The target is a putative RNA-directed DNA polymerase from the 50 kb inversion clade, possibly just one domain of it.

Target sequence: MSKFDIEKFDGKISFSIWRVQMRVVLIQSRLKKVLDGKSKKPTSMTDDQWDELDEKTLSSIQLCLSNEVLLEVANKETVAALWLKLETLYMT

Starting antibody Fv (heavy chain H: and light chain L:, each numbered sequentially; target residues take no prefix): VH: QVQLQQSGAELMKPGASVKISCKSTGYSFLNYNTEWIKQRPGHGLEWIGEIQLLFGIINYNEKFKGKATFTADTSSNTAYMQLSSLTFEDSAVYYCARSEILNDVLTILYWGQGTSVTVSS VL: DIVMTQSPSSLSASLGGRVTITCKASQDVDDELGWYQHRPGKGPRLLIHYTSTLLPGIPSRFSGGGSGRDYSFNISNLEPEDIATYYCLQGYDGYTFGGGTKLEIK

Predicted structure:
Amino acid sequence: MSKFDIEKFDGKISFSIWRVQMRVVLIQSRLKKVLDGKSKKPTSMTDDQWDELDEKTLSSIQLCLSNEVLLEVANKETVAALWLKLETLYMT
Amino acid sequence: QVQLQQSGAELMKPGASVKISCKSTGYSFLNYNTEWIKQRPGHGLEWIGEIQLLFGIINYNEKFKGKATFTADTSSNTAYMQLSSLTFEDSAVYYCARSEILNDVLTILYWGQGTSVTVSS
Amino acid sequence: DIVMTQSPSSLSASLGGRVTITCKASQDVDDELGWYQHRPGKGPRLLIHYTSTLLPGIPSRFSGGGSGRDYSFNISNLEPEDIATYYCLQGYDGYTFGGGTKLEIK
């Protein structure tokens, strides 16, 4: 879960294609709920468990970004916030 | 047409291990999860876990951690489940199934024919 | 784990009739619920995904609905080929099957 074999998004390749590929890997890893945010936390999961999952997923997504793109989103502390920022910056 | 072909029935003794195969034939696009499901006589279906063939992403049902181990061979489009330390409660029909993303939701679309495992002394 | 409670465990109905099967989840599953048909001698088959969306080629006499924790599945105008066991499946947090409903036609 700490990394995915996917081309890094560098702001030059198609964001829409990269986004689809990244979403596929996250959905297949059962991490779609993390993209949607904390309102999707299962009731059986504690807040600490959610935060650990979110932090690990966040790190994994960041490893799929070039340094230039990462600087634009480095201050985001959740997957949902980072994902929204990427969409805001790169989805036309 | 996607088809899932499972290995044949197994008669096993308590304490042994067994390995079940699941070969996907037809369209060879590897962007899917292979699901494993247990059906004991007189019980419902129970999800064991899944493996994504291309990236090796594995998710276990916590109940089956230590019991089931998933592997895959991408060159032959074959997934495997090994069951260890067999007991009488492991006697069941085991299905593999293929799940794909449909409308942003992971969905089981295709099923194998099932593999019967019987554990007896 | 999310528990799925499916009702009834068995039922019998007449040709041309209508049946309803329900599943109740132990928590909200955000409509991530499918319905499967398991005929004797065949592997299970997906009929409905995401609560109410029929797969291509599935007759419109099959339908699904519900939300939150409460979901239903209906077959109208029953035909002999509908003799099977039916299962719901939640996909929100792992997979959990309902206990199944064995349908017979009298």

Every structure and binding outcome here is a prediction, with no affinity measurement behind it.

## Step 1: H:33 and L:94

H:Asn33Ile with L:Gly94Ser is predicted to be neutral, so the starting design remains the parent, the design each step builds on. In CDR-H1, isoleucine still touches Gln28 but cannot make asparagine's hydrogen bond to its backbone. In CDR-L3, L:Ser94 gains a backbone hydrogen bond to Arg30, and the two effects may cancel.

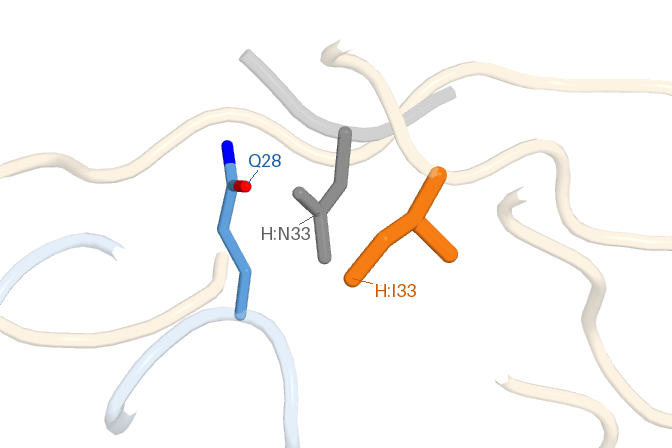
H:Asn33Ile beside Gln28, with the old side chain gray, the new one orange and the target blue. Only one of the repeated predictions is pictured each time, with dashes for its possible hydrogen bonds; the text counts only contacts that most of the models share.

## Step 2: H:50 and L:27

With H:Glu50Trp and L:Gln27Ile, computed binding drops sharply, and no reliable pose emerges. In the parent, H:Glu50 of CDR-H2 forms a salt bridge with Arg30, and L:Gln27 hydrogen-bonds to Thr43. Neither hydrophobic replacement can reproduce those polar pairings, so either could be responsible.

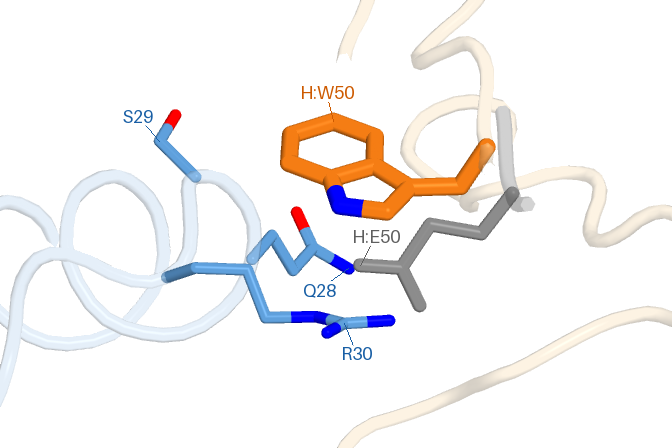
H:Glu50Trp near Gln28, Ser29 and Arg30.

## Step 3: H:32 and H:59

H:Tyr32Phe plus H:Asn59Leu ranks better and becomes the parent. H:32 only grazes Gln28 with either ring, while H:59 trades a hydrogen bond to the Gln28 backbone for a slight touch on Arg30. These local changes do not explain the gain. It may come from shifts elsewhere: H:Asp104 meets Ile27, H:Leu106 meets Arg30, and L:Asp93 hydrogen-bonds to Ser44.

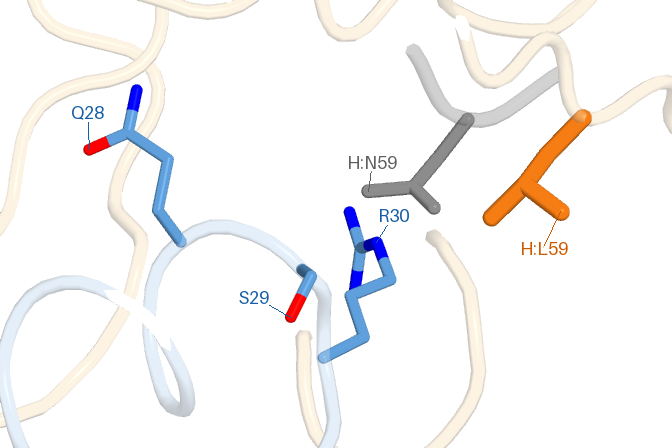
H:Asn59Leu near Gln28, Ser29 and Arg30.

## Step 4: H:50, H:101, H:104 and L:92

Combining H:Glu50Val, H:Ile101Tyr, H:Asp104Asn and L:Tyr92Asn is predicted to be strongly deleterious, leaving the pose uncertain. The acids that paired with Arg30 and Arg23 are both neutralized. A larger ring replaces the CDR-H3 isoleucine lying against Val24, Ile27 and Gln28, and L:92 loses the ring that covered Lys33, Lys40 and Pro42. No single swap can be blamed.

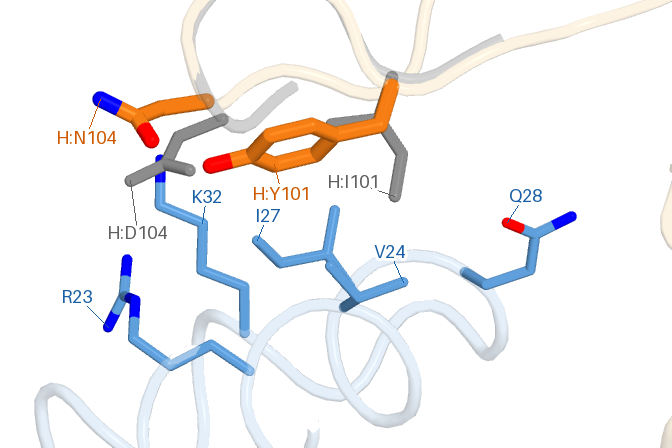
H:Ile101Tyr and H:Asp104Asn laid onto the parent's pose, with Arg23, Val24, Ile27, Gln28 and Lys32.

## Step 5: H:56 and L:94

After H:Gly56Trp and L:Gly94Glu, computed binding is essentially unchanged, and the parent stays. H:56 makes no lasting target contact with either residue. L:Glu94 hydrogen-bonds to Arg30 through its backbone, as serine did, but forms no salt bridge. An acid near an arginine does not necessarily pair with it.

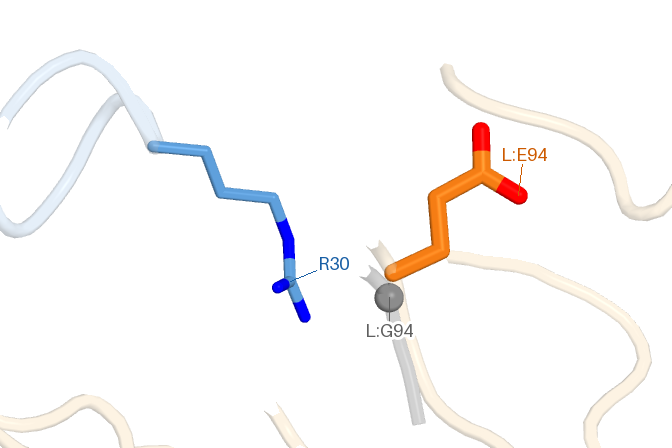
L:Gly94Glu beside Arg30.

## Step 6: H:50 and H:106

The modelled interface deteriorates badly with H:Glu50Gln and H:Leu106His, and the binder has no dependable placement. Both original residues contact Arg30, and the CDR-H3 leucine also touches Gln28. Glutamine keeps glutamate's shape without its charge, while histidine puts a polar ring in place of a hydrocarbon, so Arg30 is probably disturbed twice over.

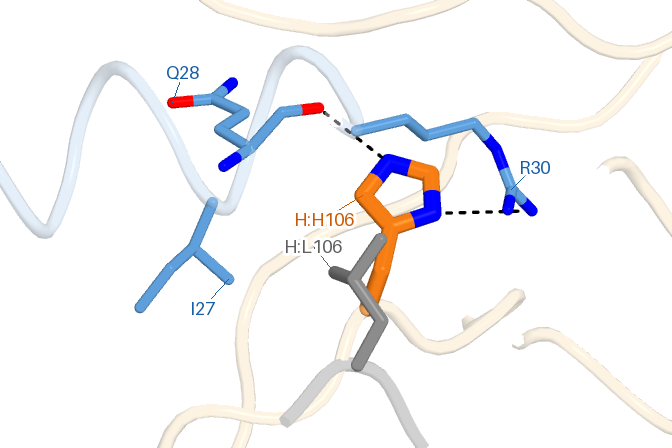
H:Leu106His near Ile27, Gln28 and Arg30.

## Step 7: H:55 and L:92

H:Phe55Tyr with L:Tyr92Trp outperforms the parent in silico and replaces it. The CDR-H2 ring keeps Val25 and exchanges Phe4 for Gln28. L:Trp92 retains the contacts with Lys33 and Pro42, though not with Lys40. Meanwhile, L:Glu32 gains a salt bridge to Lys32, and the L:Gly91 backbone hydrogen-bonds to Arg30. The benefit may lie in these neighboring gains.

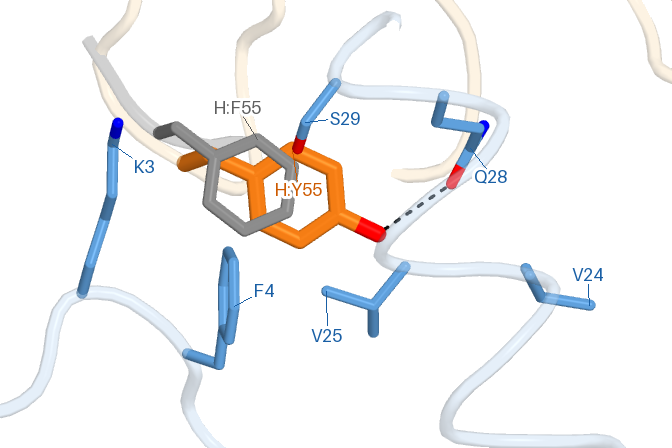
H:Phe55Tyr among Lys3, Phe4, Val24, Val25, Gln28 and Ser29.

## Step 8: H:52, H:54, H:101 and L:29

Computed binding goes up with H:Gln52Leu, H:Leu54Lys, H:Ile101Val and L:Val29Ile, and all four are carried forward. H:54 previously had no steady partner, but lysine forms a salt bridge with Asp5, a plausible source of the gain. H:Tyr55 now hydrogen-bonds to the Asp5 backbone, and H:Asp104 adds a salt bridge to Lys32.

H:52 shifts from Ser29 to Gln28, the smaller H:Val101 still reaches Val24 and Ile27, and L:29 remains without a stable contact.

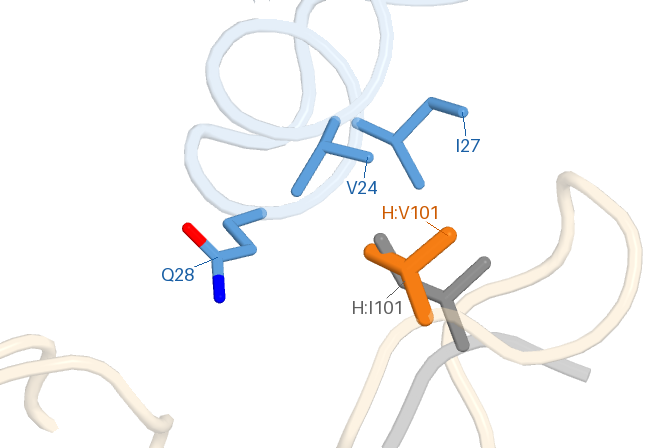
H:Ile101Val beside Val24, Ile27 and Gln28.

## Step 9: H:55 and L:95

H:Tyr55Phe together with L:Tyr95Gln ranks worse. Phenylalanine touches Phe4 and Asp5 but loses Val25 and the hydrogen bond to the Asp5 backbone, suggesting a role for the hydroxyl. L:Gln95 still lies against Arg30, though without an aromatic face, and the salt bridge from H:Asp104 to Lys32 disappears. Either swap could contribute.

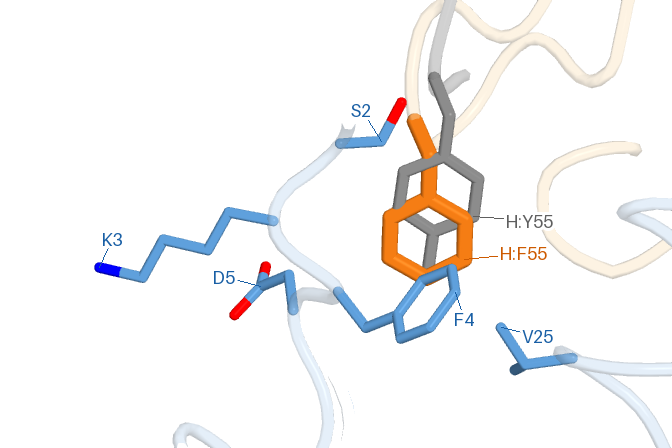
H:Tyr55Phe near Ser2, Lys3, Phe4, Asp5 and Val25.

## Step 10: H:31 and H:50

The pair H:Asn31Gly and H:Glu50His underperforms in silico. Glycine preserves the hydrogen bond from H:31 to Gln28, which uses the binder's backbone. Histidine only brushes Gln28 and Arg30, so the missing salt bridge is the likelier cause.

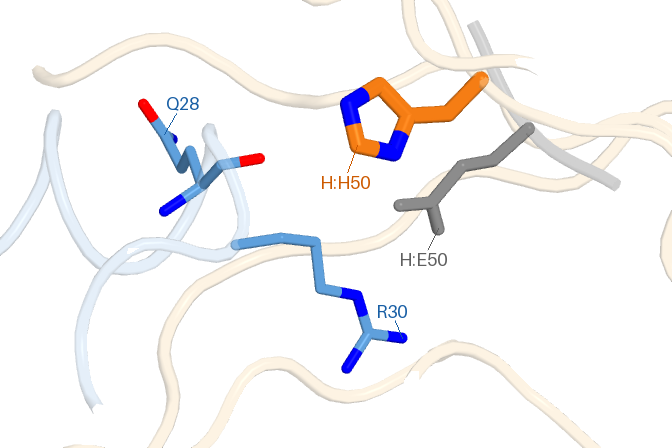
H:Glu50His beside Gln28 and Arg30.

## Step 11: H:55, H:101, L:32 and L:92

H:Tyr55Ser, H:Val101Lys, L:Glu32Arg and L:Trp92Tyr rank far worse together, with no trustworthy pose. Serine removes the ring against Phe4 and Val25, and lysine brings charge to hydrophobic Val24 and Ile27. Arginine replaces the acid paired with Lys32, inviting repulsion. Tyrosine served at L:92 in earlier parents, making it the least likely culprit.

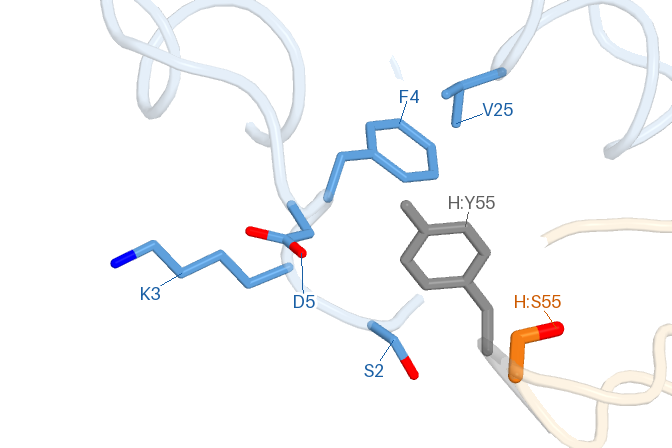
H:Tyr55Ser laid onto the parent's pose, with Ser2, Lys3, Phe4, Asp5 and Val25.

## Step 12: H:32, H:99, L:91 and L:92

With H:Phe32His, H:Ser99Ala, L:Gly91Ala and L:Trp92Phe, the modelled interface deteriorates. The heavy-chain positions make little or no target contact before or after. L:Ala91 loses glycine's backbone hydrogen bond to Arg30, and L:Phe92 keeps Lys33 and Pro42 but not Lys40. The hydrogen bond and salt bridge to Asp5 also vanish, as does the salt bridge from H:Asp104 to Lys32, hinting at a wider shift.

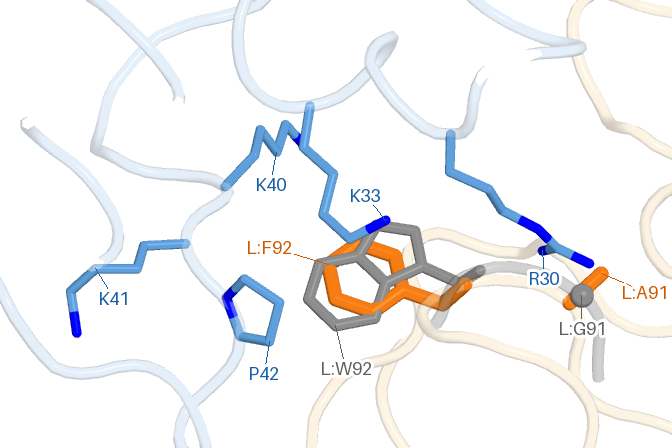
L:Trp92Phe and L:Gly91Ala with Arg30, Lys33, Lys40, Lys41 and Pro42.

## Step 13: H:33 and H:50

H:Asn33Thr plus H:Glu50Gln is predicted to be deleterious. Threonine loses the hydrogen bond to the Gln28 backbone. Glutamine hydrogen-bonds to that backbone and to Arg30, but apparently cannot make up for the charged pair, and the polar links to Asp5 are lost too. Because a pose survives here, H:Leu106His may have deepened the drop in step 6, although the parents differ.

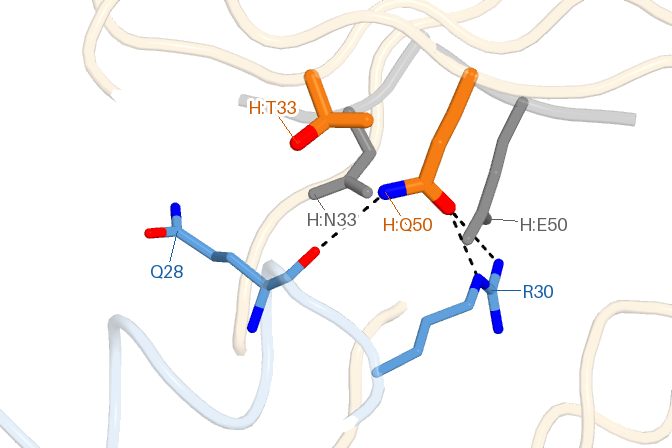
H:Glu50Gln and H:Asn33Thr beside Gln28 and Arg30.

## Step 14: H:32, H:33, H:106 and L:32

Computed binding falls steeply with H:Phe32Leu, H:Asn33Tyr, H:Leu106Phe and L:Glu32Pro, and the pose is unresolved. H:32 had only a marginal contact, but bulkier rings at H:33 and H:106 may crowd Gln28 and Arg30. Proline removes the acid paired with Lys32 and could distort CDR-L1.

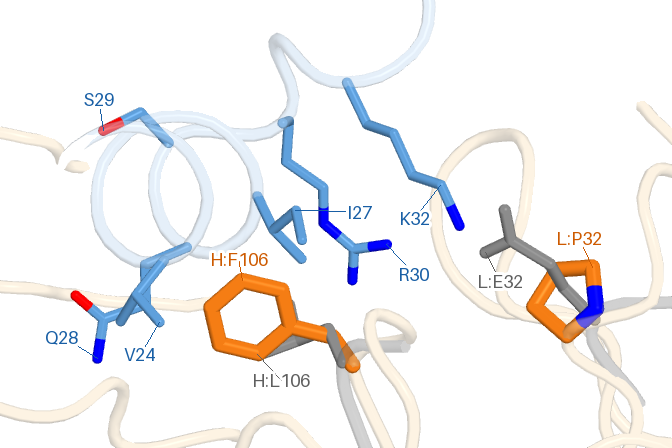
H:Leu106Phe and L:Glu32Pro laid onto the parent's pose, with Val24, Ile27, Gln28, Ser29, Arg30 and Lys32.

## Step 15: H:104, L:30, L:32 and L:95

H:Asp104Asn, L:Asp30Tyr, L:Glu32Tyr and L:Tyr95Arg underperform severely in silico, giving no credible pose. The acids that paired with Arg23, Lys32 and Lys40 are gone, and a positive charge replaces the ring against Arg30. Any relief from separating L:Asp30 and the like-charged Asp36 seems outweighed.

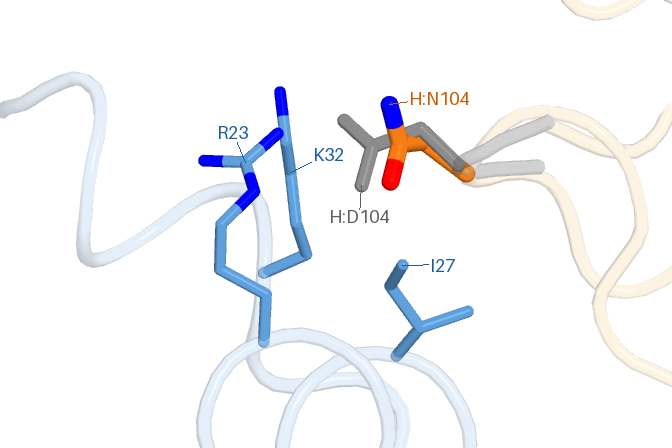
H:Asp104Asn near Arg23, Ile27 and Lys32.

## What this target wants

The best design comes from step 8. It combines the swaps of steps 3, 7 and 8, ranks far better than the start, and has a confidently predicted interface.

Final sequence: VH: QVQLQQSGAELMKPGASVKISCKSTGYSFLNFNTEWIKQRPGHGLEWIGEILLKYGIILYNEKFKGKATFTADTSSNTAYMQLSSLTFEDSAVYYCARSEVLNDVLTILYWGQGTSVTVSS VL: DIVMTQSPSSLSASLGGRVTITCKASQDIDDELGWYQHRPGKGPRLLIHYTSTLLPGIPSRFSGGGSGRDYSFNISNLEPEDIATYYCLQGWDGYTFGGGTKLEIK

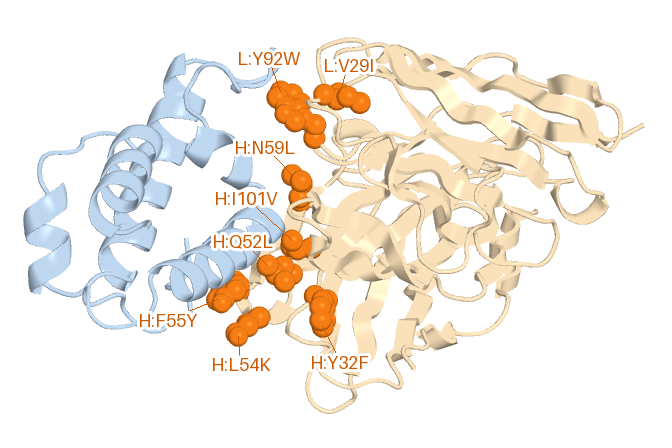
The final complex, with the target pale blue, the binder pale orange and side chains that differ from the start as orange spheres.

The predictions favor acids facing the target's basic residues: H:Glu50 for Arg30, H:Asp104 for Arg23 and Lys32, L:Glu32 for Lys32, and L:Asp30 for Lys40. The target's own Asp5 suits lysine at H:54. Every variant replacing H:Glu50 ranks worse, although swaps always came in groups, so individual roles remain inferences.

Around these pairs, the models favor tyrosine at H:55 for Phe4, Val25 and the Asp5 backbone, a compact aliphatic residue at H:101 for Val24 and Ile27, and a large aromatic at L:92 for Lys33, Lys40 and Pro42. Arg30 is best surrounded by H:Leu106, L:Tyr95 and the backbone of L:Gly91. H:56 and L:94 appear tolerant.

The changes to avoid are neutralizing or reversing the acids, putting charge against Val24 and Ile27, stripping the contacting rings, and adding bulk at H:33, H:50 or H:106 where it could crowd Gln28 and Arg30.